# An antibody Fv against ribosomal RNA large subunit methyltransferase H

The binder, an antibody Fv, covers a surface built from helices, short strands and connecting loops on ribosomal RNA large subunit methyltransferase H from Alphaproteobacteria. Aromatic and aliphatic side chains lie there beside lysines and acidic residues.

Target sequence: MILKIVRHLLKIKIVSVGEFKNNKLKLIFYDYVKKLPWNIDLKEIKQTKHKNSSLRKEKDSLNLLDYVGKNDLIICLDKSGKSISTQTLKQFISEWETYSKNINFLIGGPEGISNECLTKSDQIISFGRMTWPHLLARVMLAEQLYRVSSIISNHPYHRN

Starting design: VH: EVQLVQSGAEVKKPGESLRISCKGSGYTFTNYSIEWVRQMPGKGLEWMGDIKIFNGATNYSPSFQGHVTISADKSISTAYLQWSSLKASDTAMYYCARREQQDGRYFDYWGQGTLVTVSS VL: DIVMTQTPLSLPVTPGEPASISCKSSQSLLYAFYGLSHLTWYLQKPGQSPQLLIYWASNRFSGVPDRFSGSGSGTDFTLKISRVEAEDVGVYYCQNYLRFRATFGQGTKLEIK

Residues are numbered sequentially along each chain, without an antibody numbering scheme. Initially, the light chain covers the target helix bearing F92, W96 and Y99, while the heavy chain meets the loop around N71 and the stretch from L118 to I124. All structures are computer models, and every effect on binding is predicted from them rather than measured.

## The CDR3 loops and their neighbours

The first candidate changes light-chain F to W at position 100, where the phenyl ring rests against target L73, W96, Y99 and K101. It ranks far lower than the starting design. No reliable binding pose emerges, which suggests that the larger indole does not fit this site.

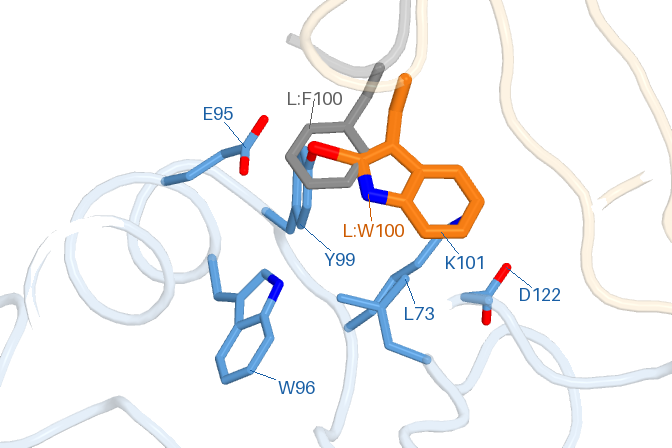
Light-chain F to W at position 100 near target L73, W96 and Y99, with the old side chain gray, the new one orange and target residues blue. Here and below, any dashes link polar atoms that lie close in one sampled model; the description keeps to bonds found in a majority of the models.

Heavy-chain Q102 lies against target T119 and I124 and hydrogen bonds to the backbone of L118 and T119. With Q to V at position 102, the modelled interaction gets stronger, and this candidate becomes the running best. Valine gives up those bonds but keeps the packing, so a compact nonpolar group may suit the spot better than a flexible amide.

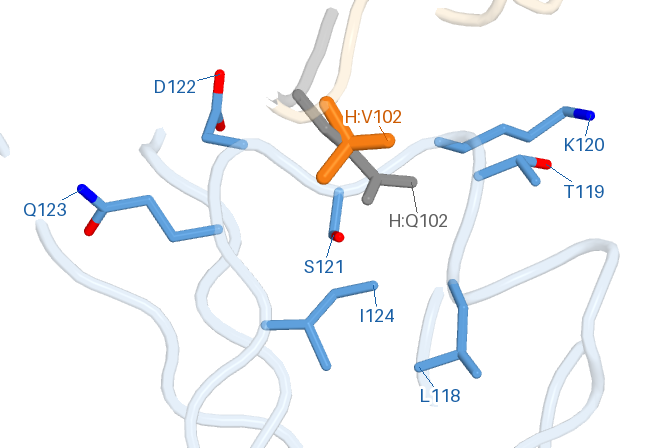
Heavy-chain Q to V at position 102, beside target T119 and I124.

Two light-chain edits follow, Y to L at position 31 and F to P at position 100. Y31 contacts target F92 and hydrogen bonds to E95, while F100 meets L73, Y99 and K101. The candidate ranks far lower, with no dependable pose. Losing either ring could be responsible, as could proline's constraint on the loop.

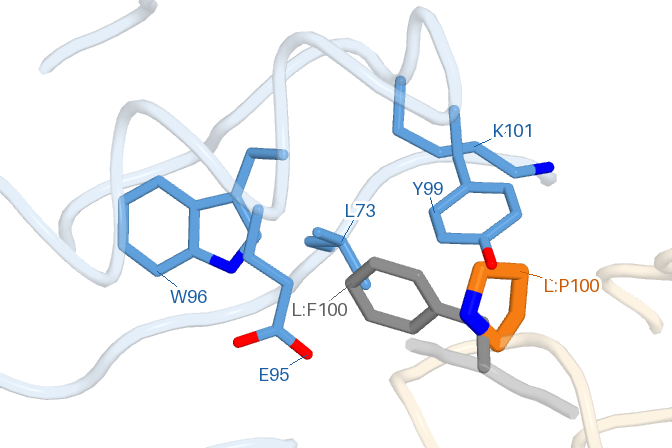
Light-chain F to P at position 100, with target L73, W96 and Y99.

## Light-chain CDR1 and heavy-chain CDR2

The next candidate combines heavy-chain N to E at position 55 with light-chain F to R at position 33 and Y to E at position 34. N55 hydrogen bonds to the target's K70 backbone, F33 nestles among K82, I84, T88, F92 and I125, and Y34 grazes K82 and Q123. The edits are predicted to destabilize the complex greatly, and its pose becomes uncertain. A charge in the largely nonpolar site of F33 is one plausible cause.

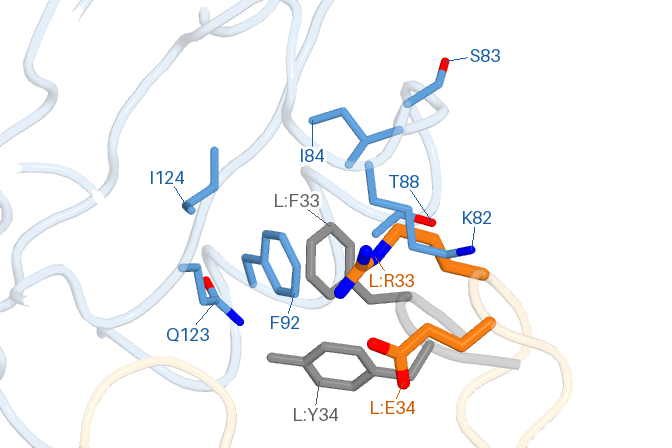
Light-chain F to R at position 33 and Y to E at position 34, overlaid on the earlier pose near target K82, I84 and F92.

Heavy-chain K to S at position 52 is paired with light-chain F to Y at position 33, in that same site. K52 forms a salt bridge with target D122 and a hydrogen bond to the D72 backbone. The modelled interaction gets much weaker, leaving no trustworthy pose. Serine cannot supply the salt bridge, and tyrosine may bury a hydroxyl, but their effects cannot be separated.

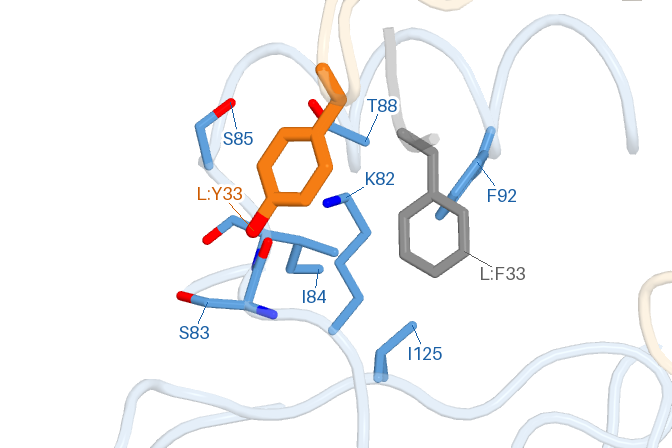
Light-chain F to Y at position 33, overlaid on the earlier pose among target I84, T88, F92 and I125.

Another candidate changes heavy-chain K to R at position 52, the partner of target D122, and light-chain R to W at position 99, which leans on target Y99. It ranks higher, and both edits enter the running best. R52 retains the lysine's contacts and adds target I74 and the K70 backbone, probably helped by its broader guanidinium group. W99 meets target L73, F92 and W96 and hydrogen bonds to E95. Either edit could account for the gain.

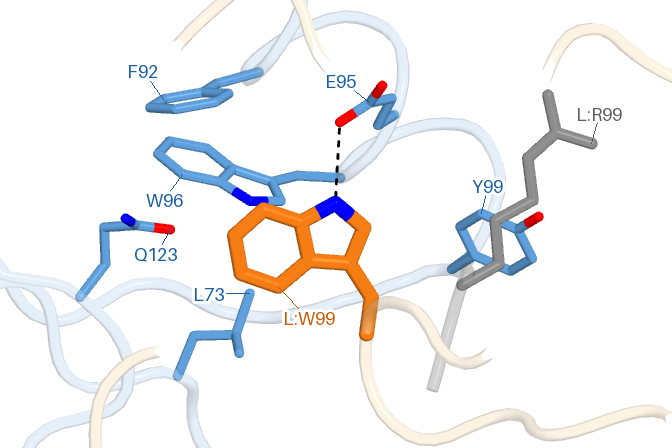
Light-chain R to W at position 99 near target F92, E95 and W96, with the old binder overlaid on the new pose.

Heavy-chain F54 sits against target L65, I74 and K120, light-chain A32 skims T88 and Q91, and light-chain Y34 contacts K82. They receive F to R at position 54, A to Y at position 32 and Y to D at position 34. The result ranks far lower and lacks a credible pose. Arginine may be ill suited to aliphatic neighbours and a lysine, though the other edits could matter as much.

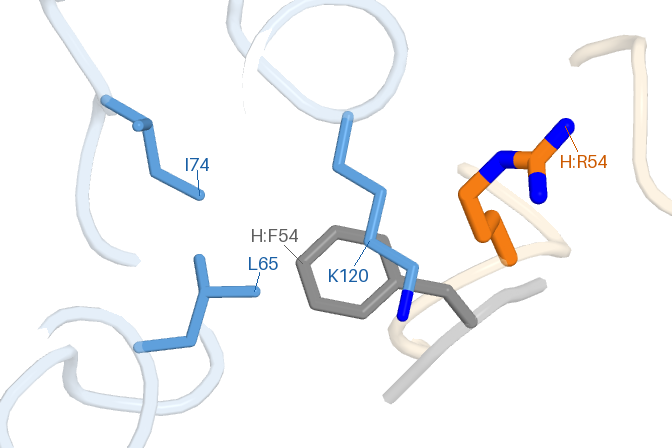
Heavy-chain F to R at position 54, beside target L65, I74 and K120.

Heavy-chain A57 touches target K70 and N71. Alone, A to I at position 57 is predicted to destabilize the complex severely. Isoleucine reaches target N71, D72 and L73, while heavy-chain R52 and N55 lose their bonds to the K70 backbone. The branched side chain seems to push a closely fitted loop out of register.

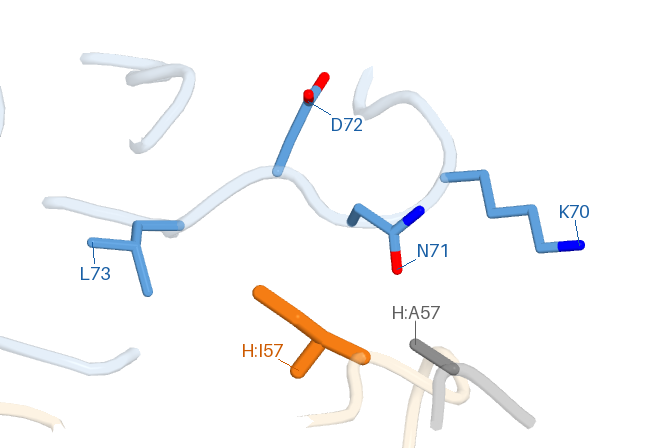
Heavy-chain A to I at position 57, against target K70 through L73.

Heavy-chain N to Y at position 55 replaces another partner of the target's K70 backbone, alongside light-chain L to Y at position 30, which only brushes Q91. The ranking is essentially unchanged, and neither edit is kept. Y55 reaches a hydrophobic patch including target L65, V68, I74 and L106, whereas Y30 finds no steady partner. Heavy-chain R52 and F54 lose contact with I74, so new packing may merely replace old.

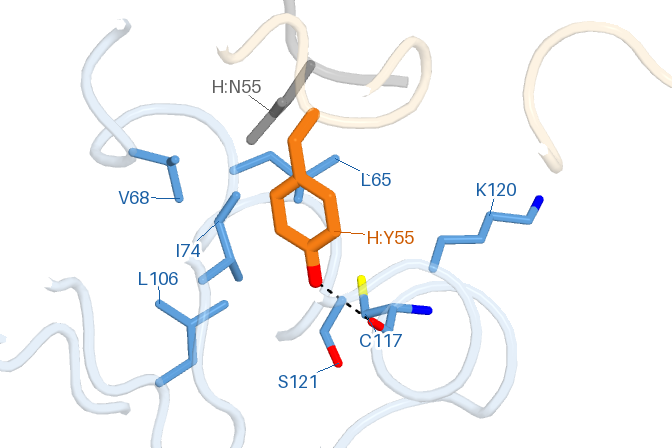
Heavy-chain N to Y at position 55 among target L65, V68, I74 and L106, with the old binder overlaid on the new pose.

## The target's helix and the strand beside it

Heavy-chain V102 now contacts target T119, S121 and I124. The edit V to Y at position 102 comes with light-chain Y to Q at position 34 and R to Y at position 101, whose original residues touch target K82 and Y99, respectively. The modelled interaction weakens sharply, and no convincing pose remains. Crowding at position 102 is one possible explanation.

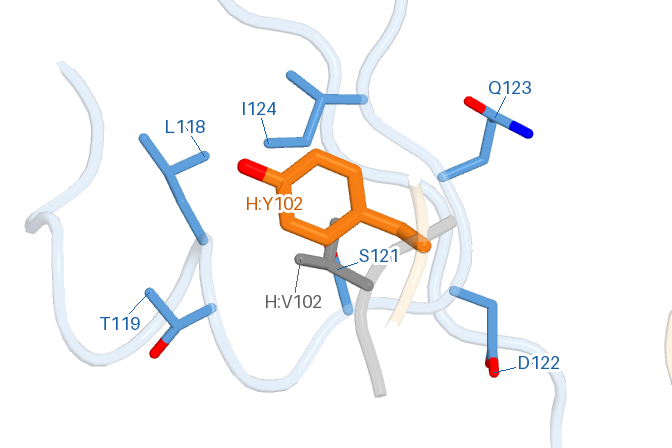
Heavy-chain V to Y at position 102, near target T119, S121 and I124.

Light-chain W to N at position 99 removes the indole lying against target L73, F92, E95 and W96. This candidate ranks about level with the running best and is not adopted. N99 hydrogen bonds to target Y99 and, through its backbone, to E95. These bonds may compensate for the lost packing, and the tryptophan appears dispensable.

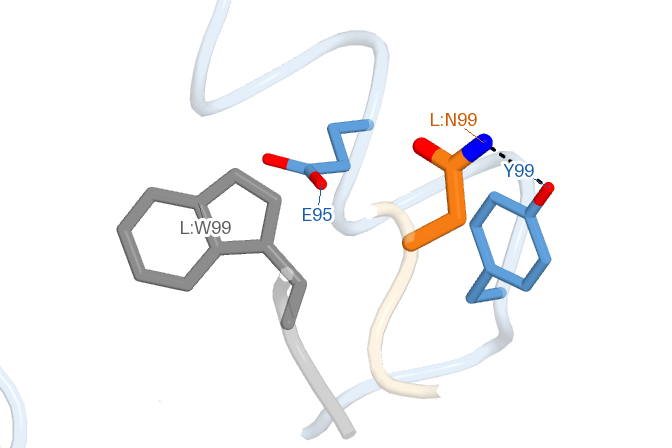
Light-chain W to N at position 99 beside target E95 and Y99, with the old binder overlaid on the new pose.

The same light-chain edit, W to N at position 99, is then joined by A to L at position 32 and H to A at position 38. A32 only grazes target T88 and Q91, and H38 has no persistent target contact. The combination is predicted to stabilize the complex greatly and becomes the running best. L32 packs against T88 and Q91 and makes a backbone hydrogen bond to Q91, while A38 remains without a partner. Since N99 alone changes little, the gain probably involves leucine filling space along the helix, an indirect effect of A38, or both.

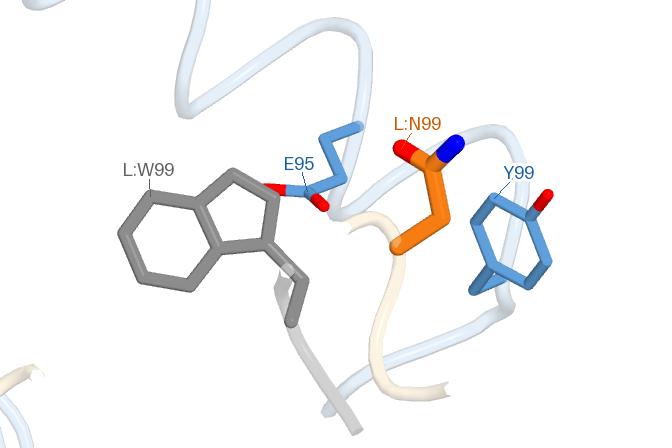
Light-chain W to N at position 99 near target E95 and Y99, with the old binder overlaid on the new pose.

Light-chain F to K at position 33 and Y to L at position 34 replace the ring in the target's I84, F92 and I125 site and its neighbour on K82. The candidate ranks far lower. K33 hydrogen bonds to target Q123 and the I124 backbone but loses I84, T88 and I125, and L34 scarcely reaches K82. Polar bonds apparently cannot repay the lost aromatic packing.

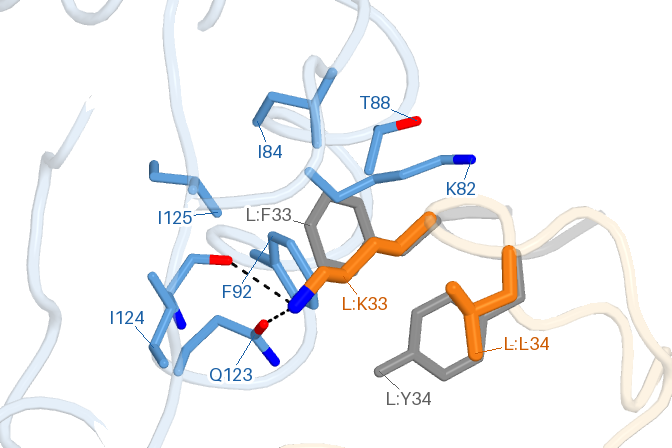
Light-chain F to K at position 33 and Y to L at position 34, with target K82, I84, F92 and Q123.

Heavy-chain N to Y at position 31 and N to L at position 55 accompany light-chain F to L at position 100. N31 hydrogen bonds to target T119 and K120, N55 bonds to the K70 backbone, and F100 contacts L73, E95, W96, Y99 and K101. The modelled interaction gets far weaker, without a reliable pose. Losing the amides, the ring or both could explain this.

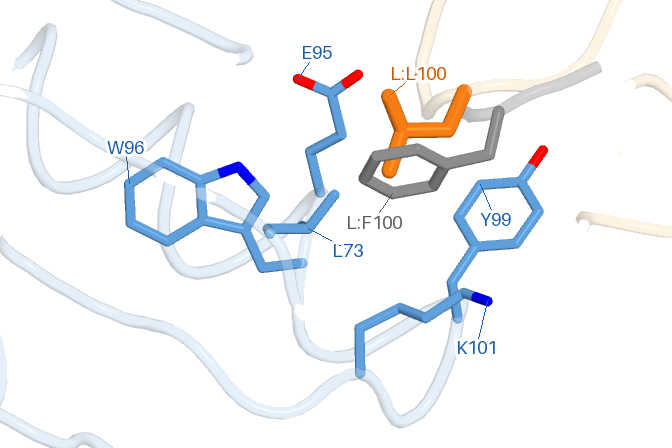
Light-chain F to L at position 100, among target L73, W96 and Y99.

Light-chain F to L at position 100 is also tested with light-chain N to Y at position 99 and heavy-chain D to E at position 103. N99 engages target E95 and Y99, while D103 hydrogen bonds to Q123 and the D122 backbone. This candidate ranks much lower. Light-chain Y99 rests on target E95 and Y99, but L100 misses L73 and W96, and E103 has no steady contact. Both losses plausibly contribute.

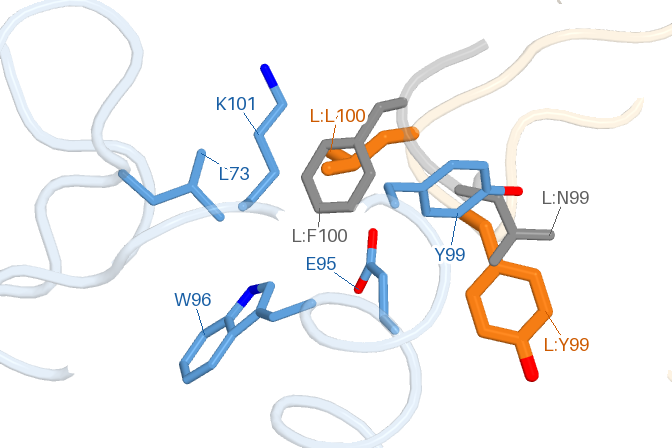
Light-chain F to L at position 100 and N to Y at position 99, near target L73, E95, W96 and Y99.

## What the target wants from a binder

The best design overall carries heavy-chain R52 and V102 with light-chain L32, A38 and N99. It ranks far higher than the start, and its interface is predicted with confidence.

Final design: VH: EVQLVQSGAEVKKPGESLRISCKGSGYTFTNYSIEWVRQMPGKGLEWMGDIRIFNGATNYSPSFQGHVTISADKSISTAYLQWSSLKASDTAMYYCARREQVDGRYFDYWGQGTLVTVSS VL: DIVMTQTPLSLPVTPGEPASISCKSSQSLLYLFYGLSALTWYLQKPGQSPQLLIYWASNRFSGVPDRFSGSGSGTDFTLKISRVEAEDVGVYYCQNYLNFRATFGQGTKLEIK

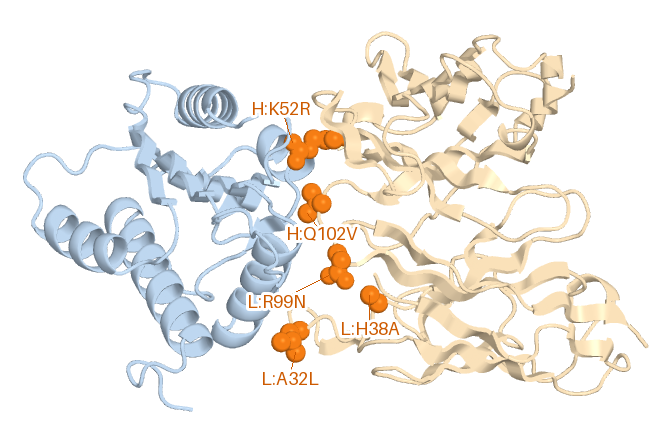
The final complex, with the target pale blue, the binder pale orange and side chains that differ from the start as orange spheres.

On the light chain, the predictions favor phenylalanine at position 33, by target I84, F92 and I125, and at position 100, by L73, W96 and Y99. Every candidate replacing either ranks far lower, although only tryptophan at 100 is tested alone. Leucine at 32, together with alanine at 38, suits the helix, while position 99 accepts tryptophan or asparagine.

On the heavy chain, they favor a positive residue at 52 facing target D122, compact valine at 102 and small alanine at 57, with N31 and D103 retained as hydrogen-bonding partners. They argue against extra bulk at heavy-chain 57 or light-chain 100 and, less directly, against charges in place of the interface's phenylalanines.